Substitutions in a minibinder against ribosomal silencing factor RsfS

A tryptophan lies on one strand of ribosomal silencing factor RsfS from Lachnospiraceae, near phenylalanines, aliphatic side chains and several acidic residues. This protein is the target, and the binder is a helical miniprotein of 78 residues. All structures and binding changes described here are computational predictions, not experimental observations.

Target sequence: MANTLDIAKFIKKTLEEKKGENIDIIDISNVSIIADYFVVASASNLTQLEAMKKDLEEKLYREYQMDPKDVEGRRSSTWVLLDYGDIVIHLFTREARDFYNLERIWKDGKMIEA

Starting binder sequence: MEELEKLMEQVKELAKDFPEFDDPLEYFERRYNAIKKKYDEAKAAGDKEKMEEAEKKARVLMSKLILFKFIIKKKQNQ

A model of the two together, with the target as the first chain:
Amino acid sequence: MANTLDIAKFIKKTLEEKKGENIDIIDISNVSIIADYFVVASASNLTQLEAMKKDLEEKLYREYQMDPKDVEGRRSSTWVLLDYGDIVIHLFTREARDFYNLERIWKDGKMIEA
Amino acid sequence: MEELEKLMEQVKELAKDFPEFDDPLEYFERRYNAIKKKYDEAKAAGDKEKMEEAEKKARVLMSKLILFKFIIKKKQNQ
Repeated sequence: MANTLDIAKFIKKTLEEKKGENIDIIDISNVSIIADYFVVASASNLTQLEAMKKDLEEKLYREYQMDPKDVEGRRSSTWVLLDYGDIVIHLFTREARDFYNLERIWKDGKMIEA
Repeated sequence: MEELEKLMEQVKELAKDFPEFDDPLEYFERRYNAIKKKYDEAKAAGDKEKMEEAEKKARVLMSKLILFKFIIKKKQNQ
């Protein structure tokens, strides 16, 4: 039986094959009991994000007989979450990741009140 | 629900010195309040199915908050 980290690495490889960007595996086992790992990836658009989501679901079922416990984010969602229990996968559009960077434009706190 | 509440408080404290996180924090706080309201209403009505639905949404929000907490901590270290 494959261990959780091996499954997370398989997820990363699957996302790489679908041209996912900025793919990170984050060990959160010391932060919360909610999961052991996050896998975080970006897509260039909603169409690619949906393709990545579908491919992950198919391959995790095929290779590990795993179905998600929950899926958050429907069509048009810029931040989709796939909850597989010990692994939680976060998929963003590039636009959504840039949202956090755009908040840095406002980081000059001395001027934000305007 | 208690675990989500504690996480929300931690995230608010970490983000308070970084104005660029005010908008995401407001979004998370609105989501938290909505989930808590539904949970409390379901508990008062004895509706276990609705309570379970709220708890599932809480787990999803916690996952997003943990990632957001990680992002805040990375910014603090730069």

Each variant is made from the working design, the best so far, and compared with it. Substitutions always refer to the binder.

(1) E20K/F28Y/R59K alters two positions in helix 2 and one in helix 3. The starting binder has no reliable placement on the target, so the original residues have no assignable contacts. The combination is predicted to be neutral. Placement remains uncertain, and the starting binder stays the working design.

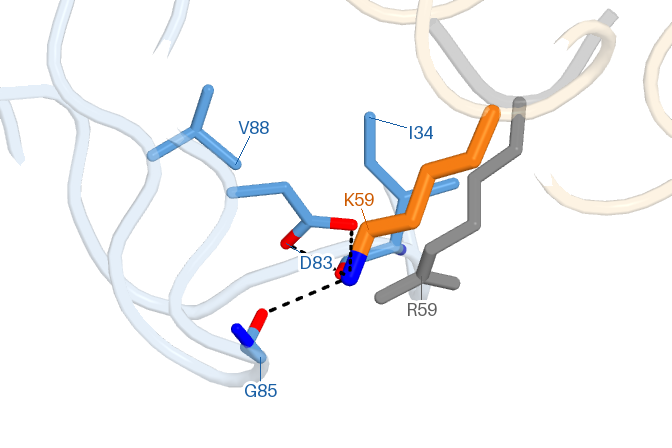
R59K near target I34, D83, G85 and V88, with the old side chain gray, the new one orange and target residues blue. Only one of the repeated predictions is pictured each time, with dashes for its possible hydrogen bonds; a bond that most other predictions lack is treated as absent in the text.

(2) K56R/L67Q/F70V changes three residues of helix 3, likewise without known partners. Predicted affinity is lower. No dependable binding mode emerges, so the loss of hydrophobic surface at 67 and 70 is only a possible explanation.

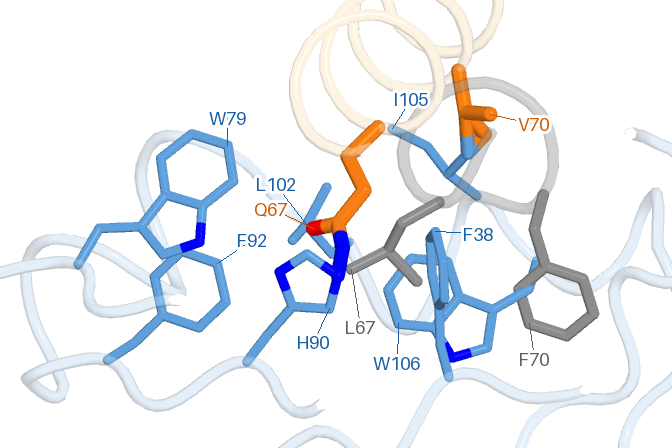
L67Q and F70V near target F38, W79, H90, F92 and L102.

(3) F28T/R31M replaces an aromatic and a basic residue in helix 2. The pair is computed to be unfavorable. With neither binder firmly placed, contacts cannot say why.

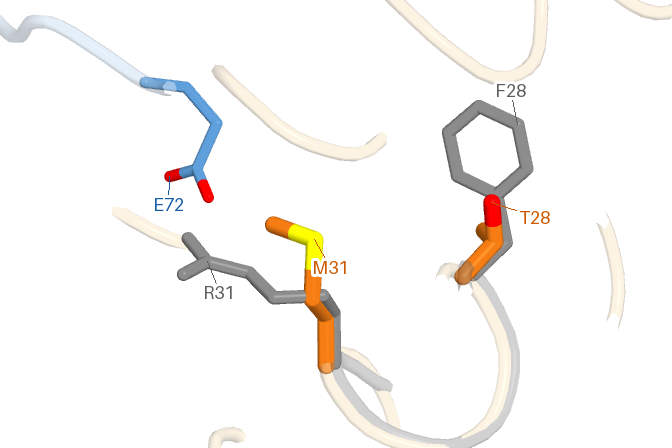
F28T and R31M near target E72, with the old binder laid onto the new pose.

(4) F28V/R59L/I66Q shrinks position 28, removes a charge at 59 and makes 66 polar. This variant is inferior by the score. Its position on the target is also unresolved, and the three effects cannot be separated.

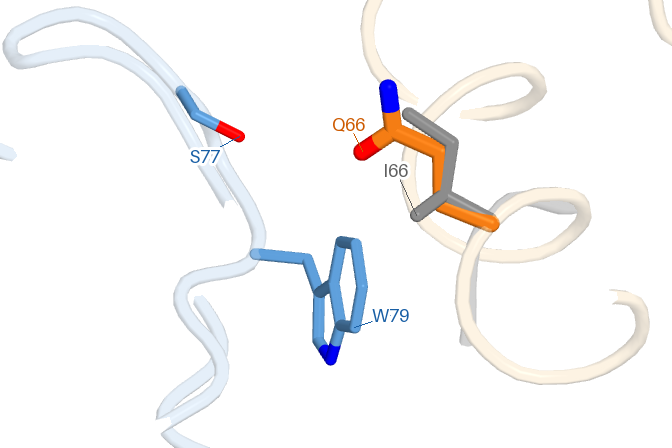
I66Q near target S77 and W79, with the old binder laid onto the new pose.

(5) P19Y/K64A/L67T replaces a proline in helix 2 and shortens two side chains in helix 3. Predicted binding is reduced, again without a trustworthy interface to interpret.

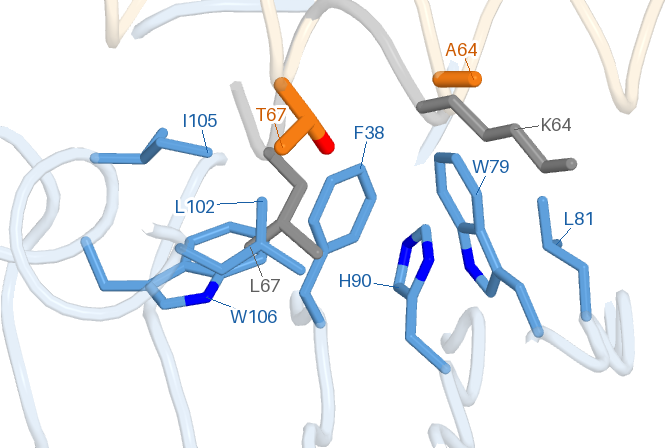
L67T and K64A near target F38, W79, L81 and H90.

(6) R59E/L67Y reverses one charge and exchanges a leucine for an aromatic ring, both in helix 3. The change is predicted to be deleterious. The binder still fails to settle, leaving the cause open.

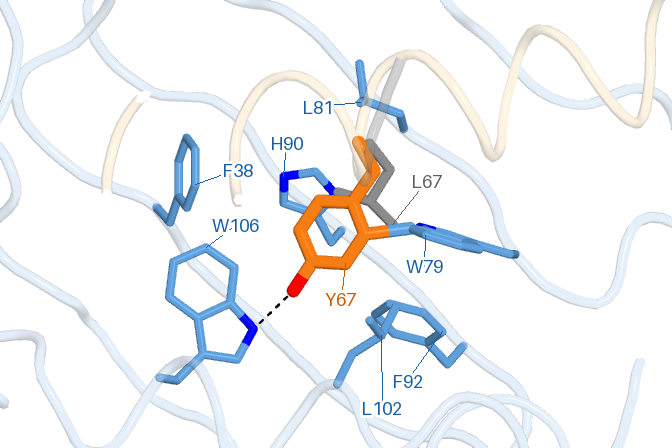
L67Y near target F38, W79, H90 and F92, with the old binder laid onto the new pose.

(7) D47S/V60A/I66V trims a loop residue and two residues of helix 3, none with established partners. Predicted affinity is higher, and this variant becomes the working design. A defined interface appears: A60 lies against target E72 and V66 against target S32 and F38, while S47 makes no lasting contact. Smaller side chains may let helix 3 seat more closely, although no single substitution can be credited.

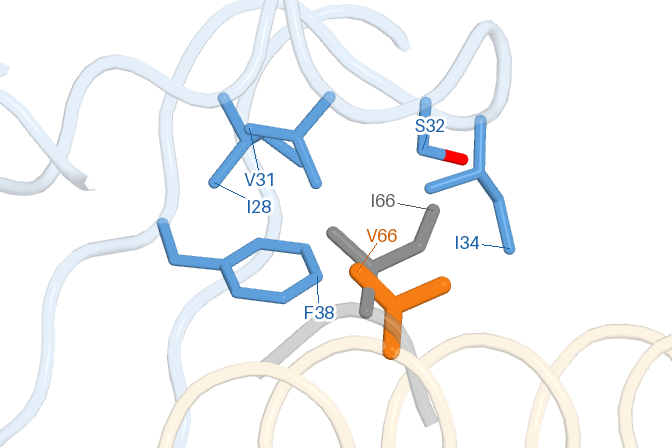
I66V among target I28, V31, S32, I34 and F38.

(8) S63H/I71K acts on helix 3, where S63 touches target F38 and I71 rests against target L102 and I105. The pair is computed to be strongly unfavorable, and the defined binding mode disappears. A lysine among aliphatic side chains would be costly to desolvate, and histidine may also fit poorly at 63.

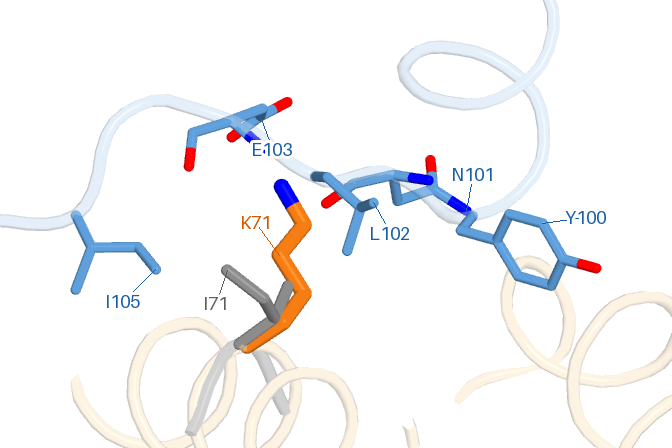
I71K near target L102 and I105, with the variant laid onto the earlier design's pose.

(9) S63L/F68V replaces the same serine beside target F38, along with a phenylalanine that grazes target Y100. Predicted binding is improved, and both substitutions are carried forward. L63 reaches target I34, F38, L81, D83 and V88, whereas V68 only brushes target W79. Elsewhere, binder M62 gains contact with target I34 and binder E20 with target N101, although binder K64 loses its hydrogen bond to the target W79 backbone and binder R59 nears the like-charged target K69. The likeliest source of the gain is leucine filling a largely hydrophobic pocket that serine left vacant.

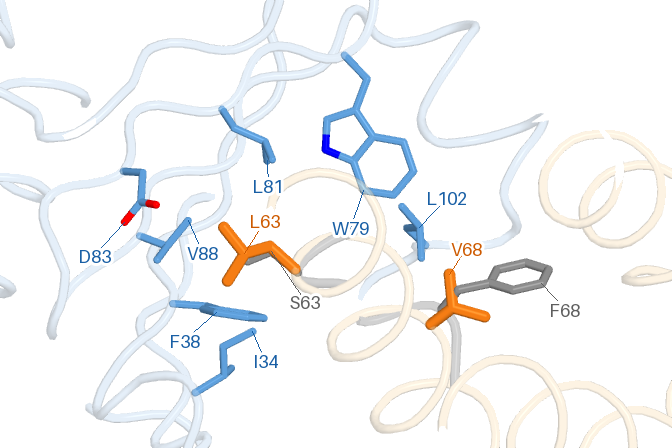
S63L and F68V with target I34, F38, W79, L81, D83 and V88.

(10) F21R/Q78D changes a helix 2 residue lying against target N101 and the terminal glutamine, which has no steady partner. The variant is inferior by the score. R21 holds no stable contact, and D78 sits near target D108, where repulsion is plausible. Binder K75 gains a hydrogen bond to the target N101 backbone, but binder E20 lets go of N101 and binder Y27 of target Y100, suggesting that helix 2 loosens.

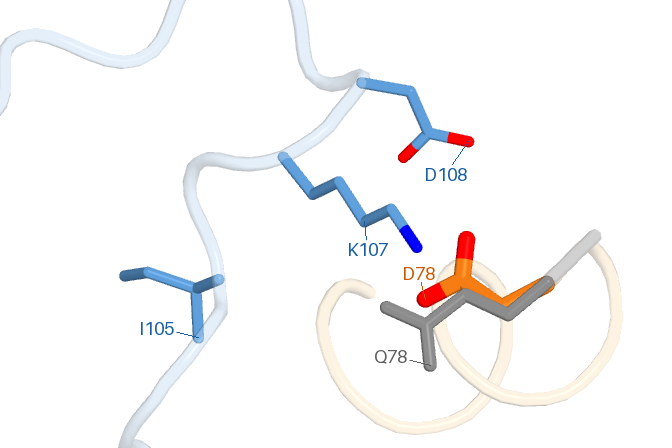
Q78D near target I105, K107 and D108.

(11) Y27V/F70L removes two rings: Y27 in helix 2 contacts target Y100, and F70 in helix 3 covers target I26, I28 and V31. The pair is predicted to be beneficial and enters the working design. V27 now meets target F99, and L70 keeps only target V31. Some packing by binder L63, V66 and L67 is lost, but binder R31 forms a salt bridge with target E72, and binder R59 hydrogen-bonds to the backbone of target I34 and G85. The smaller residues may permit a shift that suits these polar interactions.

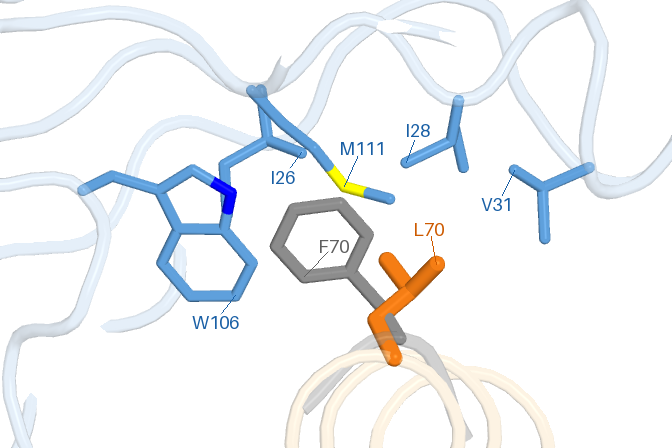
F70L near target I26, I28, V31 and W106.

(12) E20D/V66I shortens a glutamate that packs against target N101 and shares a backbone hydrogen bond with it, and enlarges a valine touching target S32 and F38. Predicted binding is essentially unchanged, so the working design stands. D20 keeps the hydrogen bond without the packing, and I66 contacts target I34 and F38. Both positions appear to tolerate conservative changes.

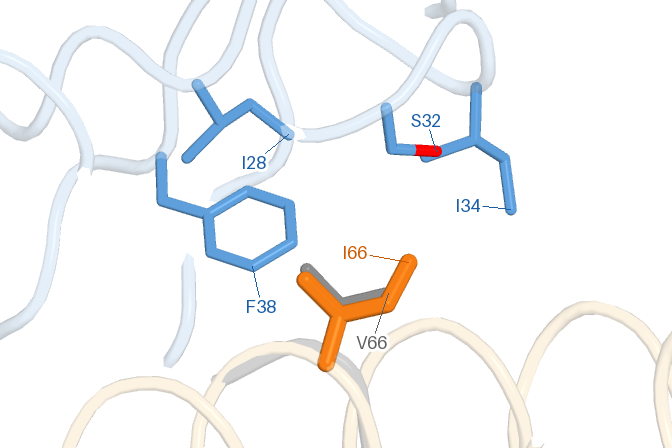
V66I among target I28, S32, I34 and F38.

(13) E20Q/F28K alters that glutamate beside target N101 and a helix 2 phenylalanine resting on target W79 and Y100. Predicted affinity is much lower. Both new residues keep the old partners, and packing shifts modestly elsewhere, so contacts alone explain little. A charged lysine is probably a poor replacement for a ring against aromatic residues, though E20Q may contribute.

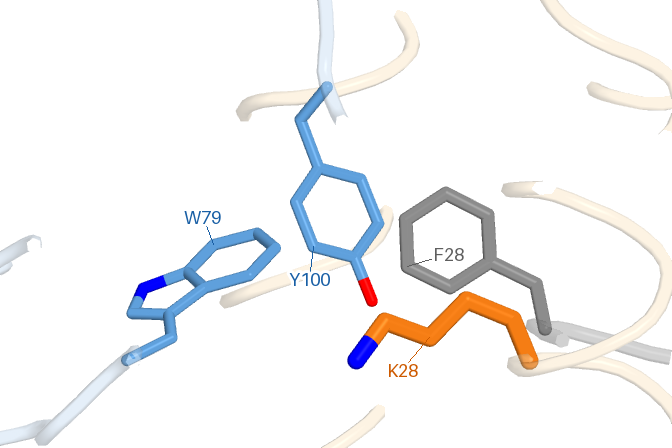
F28K beside target W79 and Y100.

(14) E20F/K64R again changes the partner of target N101, together with a helix 3 lysine. K64 forms a salt bridge with target E72, packs against target W79 and L81, and in this design again hydrogen-bonds to the W79 backbone. The variant is computed to be unfavorable. R64 preserves these interactions, but F20 lacks the hydrogen bond to N101. Binder F21 also leaves N101, and the salt bridge from binder R31 to target E72 breaks. Disturbed anchoring of helix 2 may be responsible.

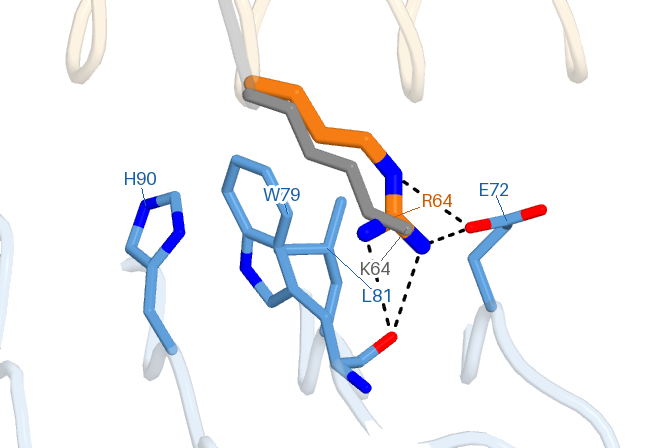
K64R with target E72, W79, L81 and H90.

(15) E20R/L63Y/L67E changes the same glutamate and two central leucines. L63 contacts target I34, F38, L81 and V88, and L67 contacts target F38, V40, W79, H90 and L102. The combination is predicted to be strongly deleterious, and the binder loses its defined placement. Burying a carboxylate at 67 and crowding the pocket at 63 are both plausible causes.

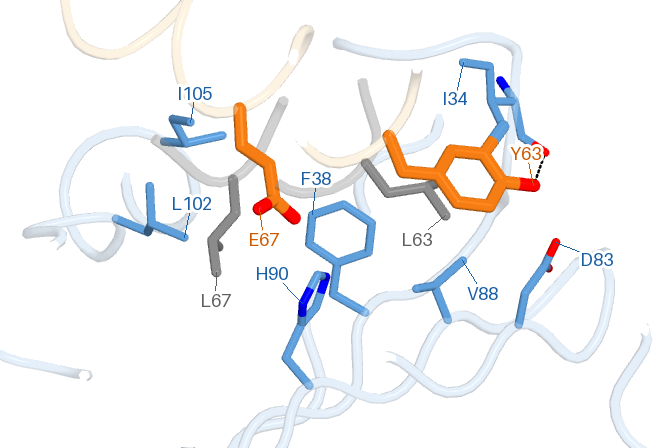
L67E and L63Y near target I34, F38, V88, H90 and L102.

(16) F28M/L63F replaces the ring on target W79 and Y100 and the leucine in the pocket around target F38. This variant is far inferior by the score. M28 and F63 retain the old partners, and F63 adds target A35. However, binder R59 loses its hydrogen bonds to the target backbone, and binder L67 trades target L102 for F92. The larger residue at 63 may displace helix 3, and the loss of the ring at 28 may add to the cost.

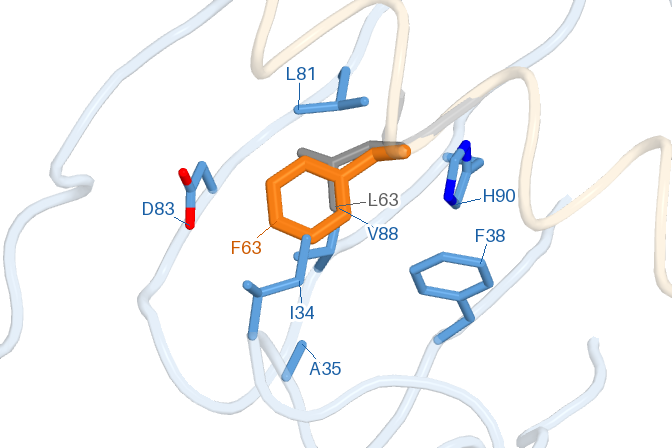
L63F among target I34, A35, F38, L81 and V88.

(17) L63T/K64P changes the pocket leucine and the adjacent lysine, which engages target E72, W79 and L81. Predicted binding is greatly reduced, and no reliable placement survives. Proline probably distorts helix 3 as well as removing the salt bridge, while threonine would underfill the pocket.

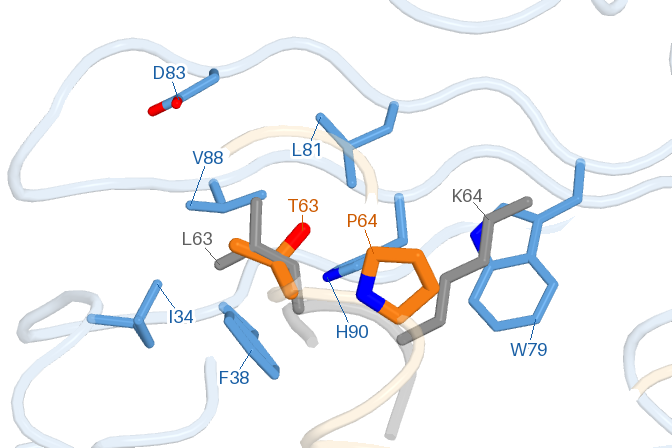
L63T and K64P near target I34, F38, W79 and L81.

The best design overall is variant 11, which carries Y27V/D47S/V60A/S63L/I66V/F68V/F70L. It is far superior to the starting binder by the score, and its interface is predicted with confidence.

Final binder sequence: MEELEKLMEQVKELAKDFPEFDDPLEVFERRYNAIKKKYDEAKAAGSKEKMEEAEKKARALMLKLVLVKLIIKKKQNQ

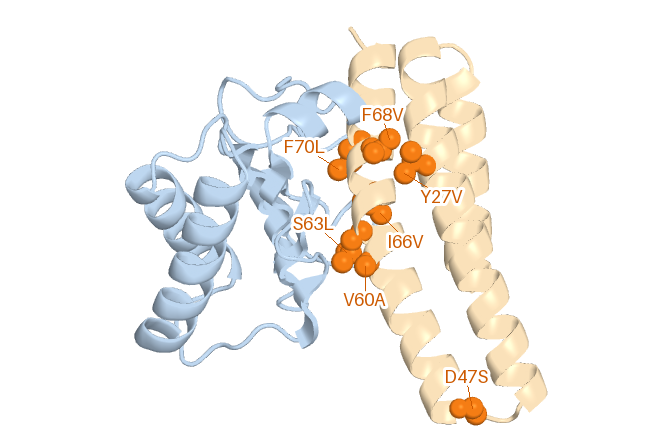
The final complex, with the target pale blue, the binder pale orange and side chains that differ from the start as orange spheres.

The predictions favor a binder that lays aliphatic side chains from helix 3 across the target's hydrophobic strands and neighboring loops. L63 fills the pocket of target I34, F38, L81 and V88, L67 spans target F38, V40, W79, H90 and L102, and I71 meets target L102 and W106. Valine or isoleucine serves at 66, with alanine at 60 and leucine at 70 in the best design. Helix 2 supplies an aromatic ring at 28 against target W79 and Y100, valine at 27 against target F99, and E20 and F21 beside target N101. Around this core, basic residues complement the target's acids: binder R31 and K64 pair with target E72, and binder R59 with target D83.

The predictions disfavor rings or small polar residues at 63, polar or charged residues at 67 and 71, nonaromatic residues at 28, proline at 64, and an acid near target D108. Because every variant combines substitutions, these preferences for individual positions remain inferences.